# Editing a minibinder against the toxin RelE

The target is the bacterial addiction module toxin RelE: MWSIRIHRLIFEEDFKNIPFVQQKHILSVIQKKLSVDPRAYGKPLTGPFVGYWRLRVEDYRVIYRIIQDRVIVSVIKVGIRKDDKVYQELFARLRKL

The starting binder is: SESDWFDLTNRKQYGELLFYMILVIHGAGALTKEEFIAHLKQIAAKYANMKEKAEALAKKAEGMSEEEYKQFAKETKKELEQ

Backbone model:
């Protein structure tokens, strides 16, 4: 079982326009799937985002890293699928970590 | 900073996170008074470590007029930005 940590900026920035019920659903899917197998339920990113992964939750994309030696998943960003917005914003998010 | 992360696999931290999420949405003016109270009561019922805080805040909001509630959300937003 993987430990899952999530950055507070997701709640302050990424969840701003998402209803609470949907925020809870996104968290539940993250916990259930990524705690079991973060490599099976997500896909690795390529190009400038090598080393990051994404999980699909309905119309949302969850961006995370796998810290293998500590058995930890770090959830870094959540964004809507539309127009690849989550990937356009990922560099800015990474600078804030 | 390690304080910038919530552990989703720790039940107490998960309860704290849900309470924090309600405050953020409330501060943004995105919850009616009834929704705010209902969400707090659900947290109080499910997360023992948050029961006292969530019930106290729900009871406080129950006593507010709609005008007082709107002002409370603005105050919450200011507190969260500190």

Every structure and binding effect described here is computed, and none has been measured.

## The helix contacts around target Phe20 and Gln23

Could p.Ile25Asn weaken the interaction with the target? Ile25, in the binder's first helix, rests against target Phe20.

Prediction: Unlikely; it should strengthen it greatly. Asn25 keeps the Phe20 contact and adds a hydrogen bond to target Gln23. Isoleucine's side chain cannot make that bond, which probably explains the gain. This variant becomes the best design so far.

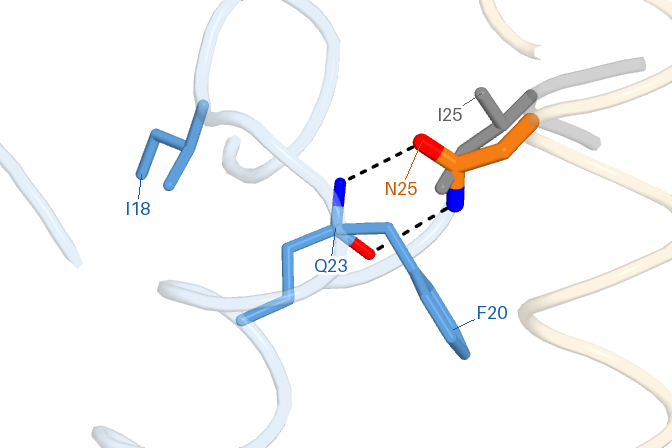
The p.Ile25Asn edit, with the old side chain in gray, the new one in orange, and target Ile18, Phe20 and Gln23 in blue. Here and below, any dashes link polar atoms that lie close in one sampled model; the text counts only contacts that most of the models share.

Should you prioritize p.Phe6Gln, p.Leu18Gln and p.Asn25Leu together? Binder strand residue Phe6 touches target Arg8 and Phe11, helix residue Leu18 meets target Lys24, and Asn25 holds the new hydrogen bond.

Prediction: No; binding falls sharply. Gln18 still meets Lys24, but Gln6 loses Arg8 and Leu25 gives up the bond to Gln23. Both losses may contribute.

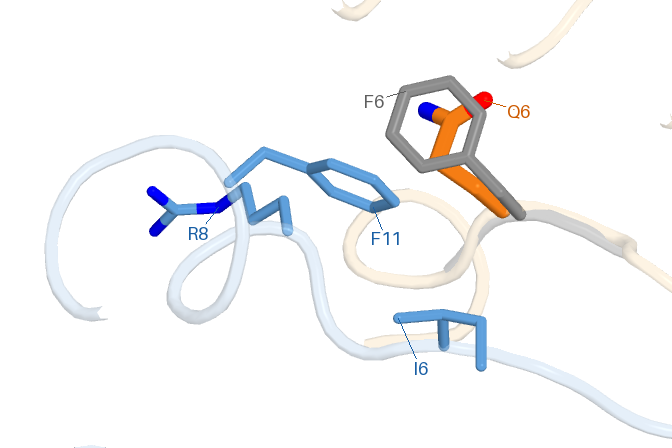
The p.Phe6Gln edit beside target Ile6, Arg8 and Phe11.

Is a variant with p.Thr9His, p.Met21Glu and p.Asn25Gln worth making? Binder loop residue Thr9 touches target Ser3 and Ile4. Met21, a helical turn from Asn25, nestles among target Phe11, Phe15, Phe20, Gln23 and Leu27.

Prediction: Probably not; expect far weaker binding. The complex cannot be modelled reliably, so the new contacts are unknown. Placing a charged glutamate in a largely hydrophobic pocket is a plausible cause.

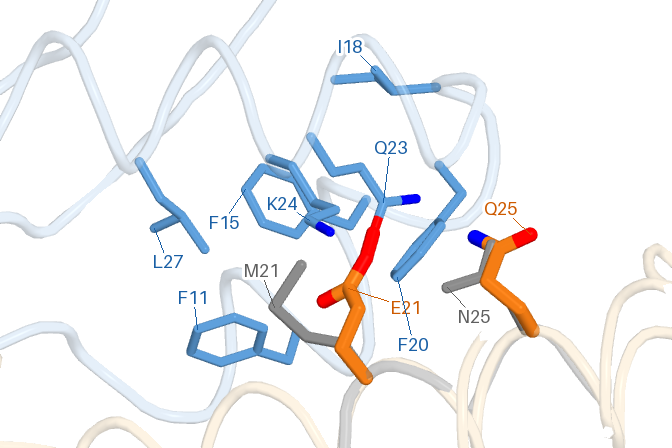
The p.Met21Glu and p.Asn25Gln edits amid target Phe11, Phe15, Phe20, Gln23 and Leu27.

## The strand pairing and its neighbours

Is p.Phe6Tyr with p.Leu8Ile an improvement or a regression? Binder Phe6 pairs its backbone with target Ile6. Loop residue Leu8 pairs with target Ile4 and also touches Ile6, Leu27 and Ile30.

Prediction: An improvement, and both edits carry forward. The backbone bonds persist, Ile8 trades Leu27 for target Gln31, and Tyr6 keeps Phe11 but loses Arg8. Binder Tyr14 now meets Leu27, and binder Gln42 hydrogen-bonds to target Lys24. A better overall fit may be responsible, though neither edit can take sole credit.

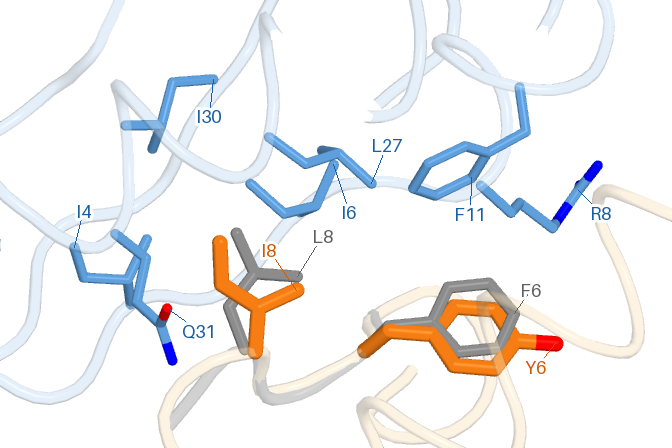
The p.Leu8Ile and p.Phe6Tyr edits near target Ile4, Ile6, Phe11, Ile30 and Gln31.

Could p.Asp7Met, p.Ile8Trp and p.Met21Leu weaken the interaction? Binder strand residue Asp7 only grazes target Ser3, Ile4 and Arg5, while Ile8 lies against the target's isoleucines and Met21 fills its phenylalanine-lined pocket.

Prediction: Yes, severely. Met7 reaches Arg5 and Trp8 keeps the same partners, but Leu21 loses target Leu27, and binder Thr9 loses its packing and hydrogen bond with Ile4. Bulky tryptophan may displace the loop, and branched leucine may fit the pocket less well.

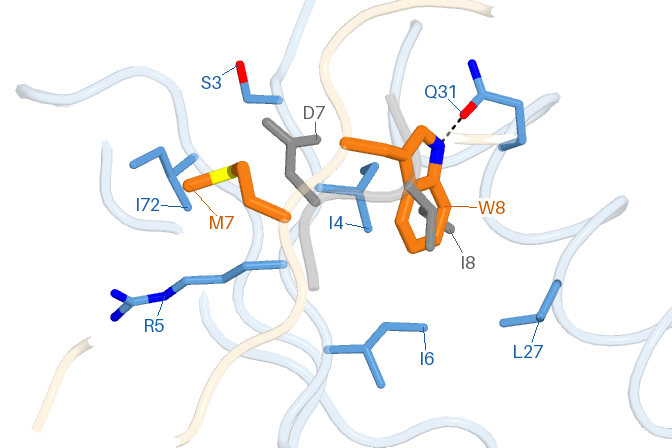
The p.Ile8Trp and p.Asp7Met edits near target Ile4, Arg5, Ile6 and Gln31.

Does p.Trp5Phe deserve priority? Trp5, on the binder's strand, lies across target Arg5, Ile6, His7 and Ser74.

Prediction: Not particularly; binding is about the same, and Trp5 stays. Phe5 reaches the same residues, suggesting that a smaller ring suffices. A new salt bridge between binder Glu2 and target Arg70 brings no evident benefit.

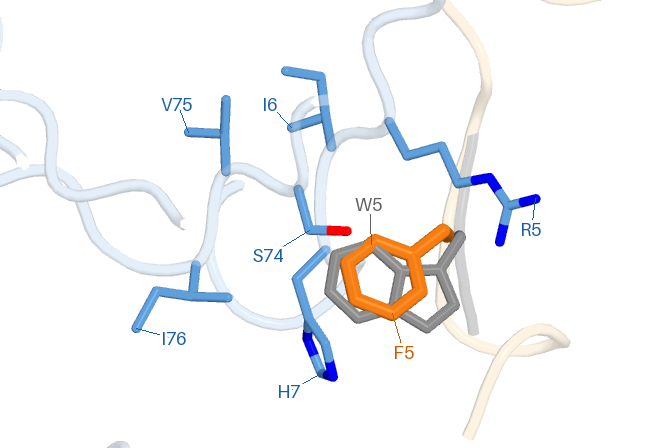
The p.Trp5Phe edit against target Arg5, Ile6, His7 and Ser74.

Are p.Asp4Tyr, p.Leu17Phe and p.Leu18Trp worth trying together? Binder loop residue Asp4 touches target His7 and forms both a backbone hydrogen bond and a salt bridge with Arg8. On the binder's helix, Leu17 meets target Phe11 and Leu18 meets Lys24.

Prediction: Probably not; a large drop in binding is expected. Tyr4 keeps the backbone bond but loses the salt bridge, and the bridge from binder Glu2 to target Arg5 also goes. Phe17 adds target Leu27 and Trp18 retains Lys24. Lost charge pairing or crowding by the larger rings could be to blame.

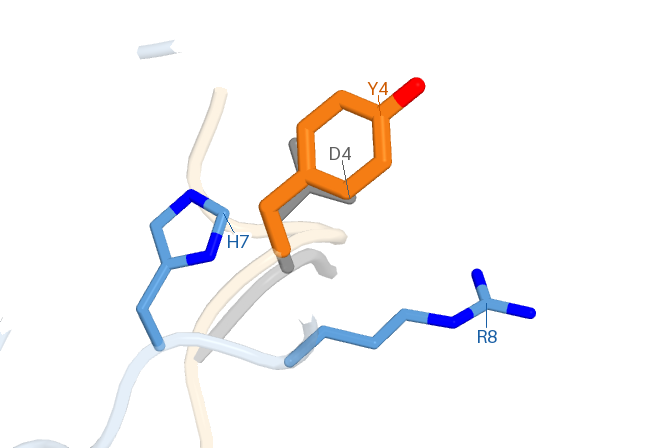
The p.Asp4Tyr edit beside target His7 and Arg8.

Is p.Trp5Gln with p.Tyr6Met better or worse than the best design so far? Binder Trp5 covers the target strands around His7 and Ser74, and Tyr6 leans on target Phe11.

Prediction: Neither; it performs on par and is not kept. Gln5 hydrogen-bonds to Ser74 and retains the other neighbours, Met6 still touches Phe11, and binder Glu2 pairs with target Arg70. The preserved backbone pairing may explain why neither ring is essential.

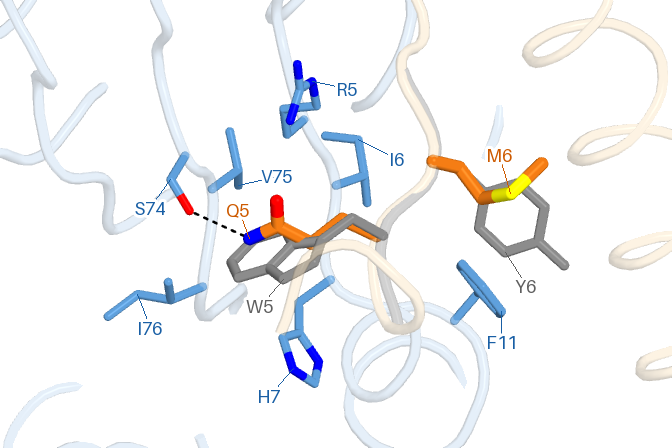
The p.Trp5Gln and p.Tyr6Met edits with target Arg5, Ile6, His7, Phe11 and Ser74.

Could p.Asp4Glu loosen the interaction? Binder Asp4 sits against target His7 and Arg8, offering its negative charge to the arginine.

Prediction: Unlikely; binding should stay similar. Glu4 loses some packing against Arg8 but preserves the salt bridge and backbone bond, so either acid seems to serve. Asp4 stays.

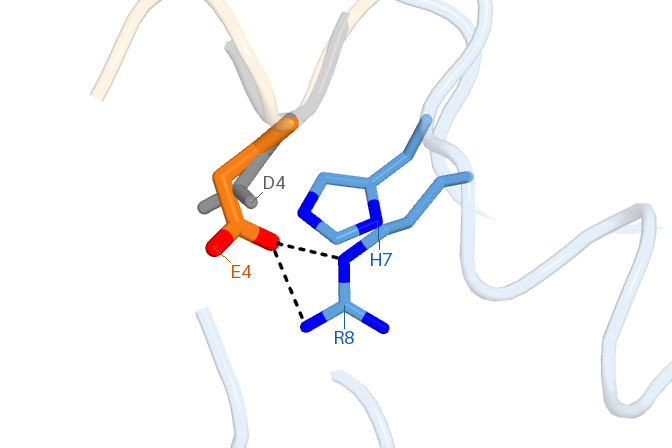
The p.Asp4Glu edit beside target His7 and Arg8.

## The aromatic surface from target Phe11 to Phe20

Should p.His39Tyr move up your list of binders to make? His39, in the binder's second helix, touches target Phe20.

Prediction: There is no particular reason; binding is essentially unchanged. Tyr39 also touches Phe20, suggesting that either ring can cover it, and binder Gln42 loses its bond to target Lys24 at no apparent cost. His39 stays.

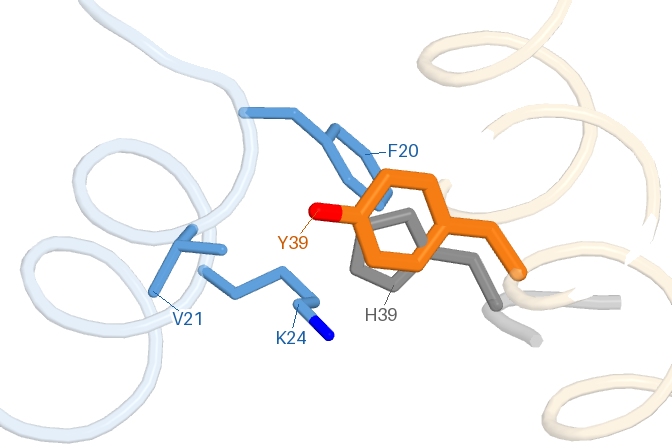
The p.His39Tyr edit near target Phe20, Val21 and Lys24.

Is it worth combining p.Tyr6Leu and p.Asn25Phe? Binder Tyr6 contacts target Phe11, while Asn25 touches target Phe20 and hydrogen-bonds to Gln23.

Prediction: Probably not; binding should fall. Phe25 spreads over target Pro19, Phe20 and Gln23 without the hydrogen bond. Leu6 loses Phe11, and binder Met21 slips away from target Phe11 and Phe15. The added nonpolar surface apparently cannot repay these losses.

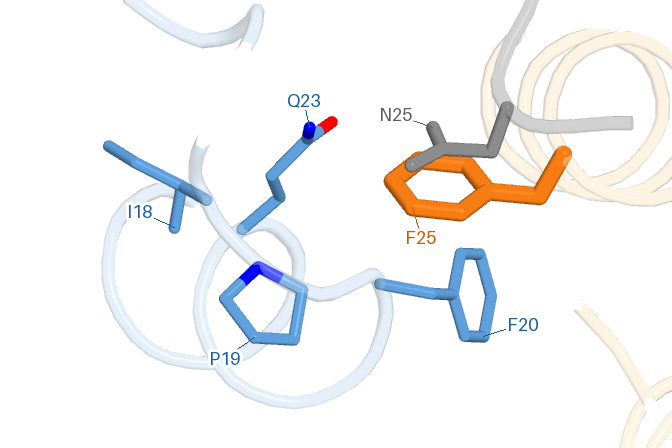
The p.Asn25Phe edit with target Ile18, Pro19, Phe20 and Gln23.

Do p.Tyr6Phe, p.Leu17Ala and p.Ile22Leu add up to an improvement or a regression? Binder Tyr6 and Leu17 both meet target Phe11, and Ile22, in the first helix, meets target Phe20.

Prediction: An improvement, so all three join the best design so far. Each position keeps its partner, and Phe6 regains target Arg8. Binder Trp5, Tyr20 and Met21 pick up target Leu97, Arg8 and Lys24, respectively, while binder Tyr14 loses Leu27. The smaller alanine might let the helix settle differently, but the effects of the edits cannot be separated.

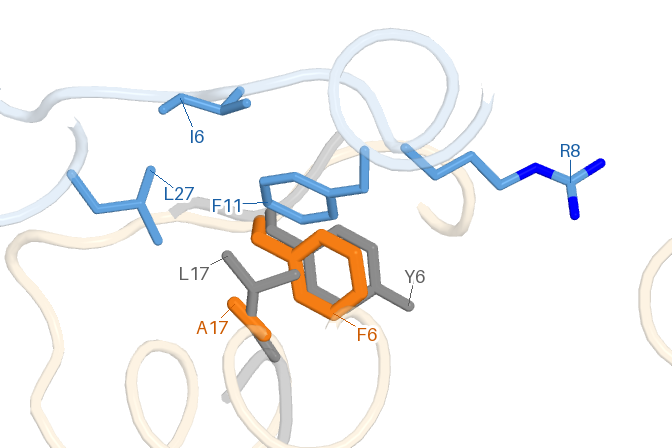
The p.Tyr6Phe and p.Leu17Ala edits around target Ile6, Arg8, Phe11 and Leu27.

## The binder's first helix and neighbouring strand

Could p.Tyr14Phe with p.Leu22Lys weaken binding? On the binder's first helix, Tyr14 touches target Gln31 and Leu22 lies against target Phe20.

Prediction: Yes, and by a lot. Phe14 adds target Leu27 and Ser28, and Lys22 still reaches Phe20, but binder Ile8 and Thr9 lose packing against target Ile30 and Ile4, among other shifts. A charge beside the hydrophobic Phe20 may be costly, though the contacts do not settle the cause.

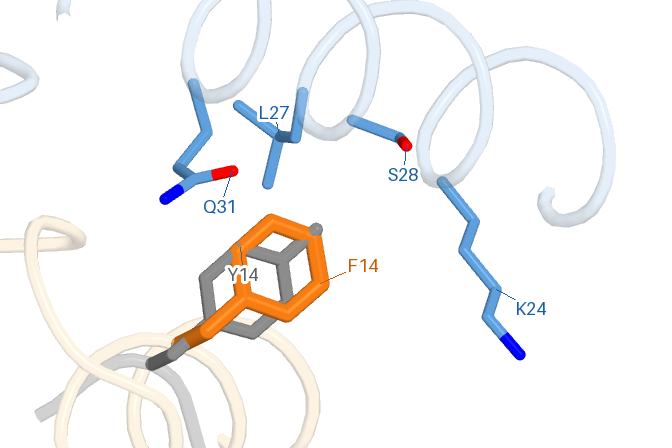
The p.Tyr14Phe edit near target Lys24, Leu27, Ser28 and Gln31.

Should you prioritize a variant with p.Phe6Leu, p.Asp7Ser and p.Leu22Phe? Binder Phe6 contacts target Arg8 and Phe11, Asp7 skims the target strand, and Leu22 meets Phe20.

Prediction: No particular reason to; binding holds level, and the edits are not kept. Leu6 and Phe22 retain those partners and Ser7 remains peripheral, so these hydrophobic swaps seem tolerable. Binder Asp4 loses its salt bridge to Arg8, which suggests that the bridge is dispensable or offset by new contacts, such as those of binder Ile8 and Tyr14 with target Leu27.

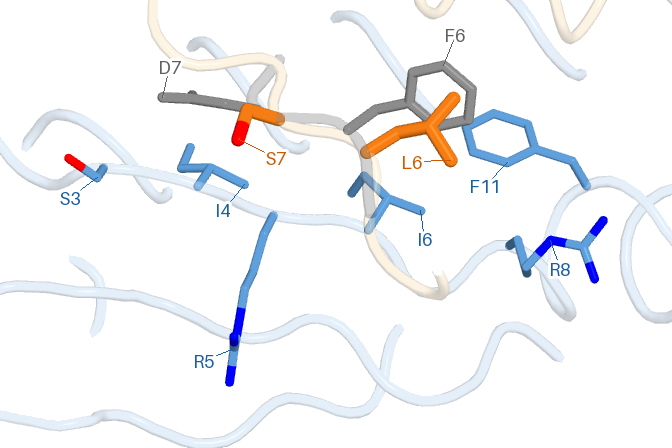
The p.Phe6Leu and p.Asp7Ser edits along target Ile4, Arg5, Ile6, Arg8 and Phe11.

Is p.Met21Tyr worth a try? Binder Met21 now touches target Phe11, Phe15, Phe20, Gln23, Lys24 and Leu27.

Prediction: Probably not; binding should drop steeply. Of those partners, Tyr21 retains only Phe11. With no other edit involved, the likely explanation is that a rigid ring with a polar tip cannot follow the pocket's shape as flexible methionine does.

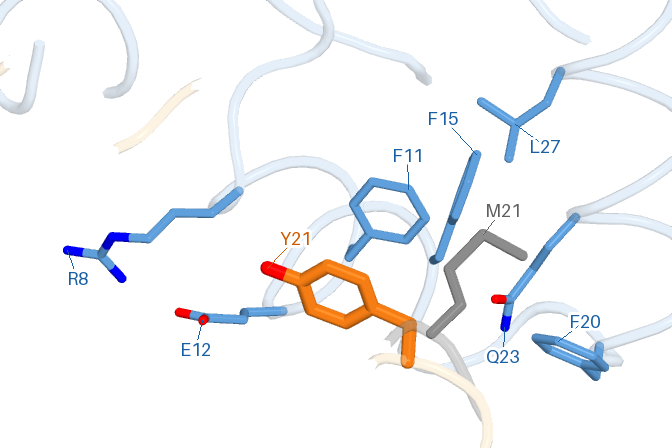
The p.Met21Tyr edit amid target Phe11, Phe15, Phe20, Gln23 and Leu27.

Are p.Trp5Val, p.Phe6Glu and p.Ile8Phe together a step forward or back? Binder Trp5 covers target Arg5 through His7, plus Ser74 and Leu97. Phe6 meets target Arg8 and Phe11, and Ile8 sits among target Ile4, Ile6, Ile30 and Gln31.

Prediction: A large step back. No dependable binding arrangement emerges, so there are no new contacts to inspect. Shrinking position 5, putting a charge beside Phe11 and enlarging position 8 could together disrupt the strand pairing.

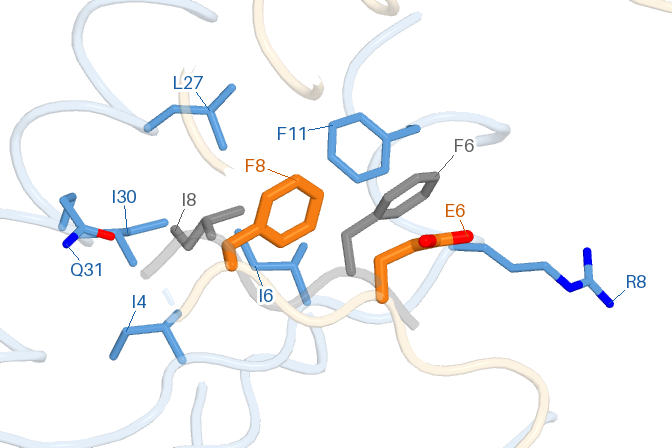
The p.Ile8Phe and p.Phe6Glu edits with target Ile4, Ile6, Arg8, Phe11 and Ile30.

## What RelE wants from a binder

The best design overall carries p.Leu8Ile, p.Leu17Ala, p.Ile22Leu and p.Ile25Asn, with position 6 back at phenylalanine. It is predicted to bind far better than the start, and its interface is modelled with confidence.

Its sequence is: SESDWFDITNRKQYGEALFYMLLVNHGAGALTKEEFIAHLKQIAAKYANMKEKAEALAKKAEGMSEEEYKQFAKETKKELEQ

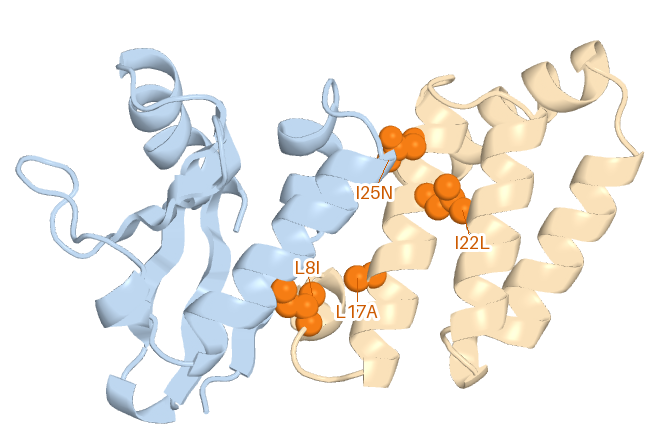
The whole final complex, with the target in pale blue, the binder in pale orange and the side chains that differ from the start as orange spheres.

On the binder's first helix, the predictions favor flexible, hydrophobic Met21 in the target's phenylalanine-lined pocket, and Asn25 offering a small amide to target Gln23. Single edits support both choices. Combined edits give looser support to a small residue at position 17 and a nonpolar one at 22, against target Phe20.

Along the strand, they favor backbone pairing of binder positions 4, 6 and 8 with target Arg8, Ile6 and Ile4. The better designs have an acid at 4, a hydrophobic or aromatic side chain at 6 and isoleucine at 8. Binder positions 5, 7 and 39 allow some variation.

The predictions argue most directly against tyrosine at binder position 21. Other replacements for Met21 or Asn25, large rings at 8, charges at 6 or 22, and rings at 4, 17 and 18 together also look best avoided, although those were seen only in variants with several edits.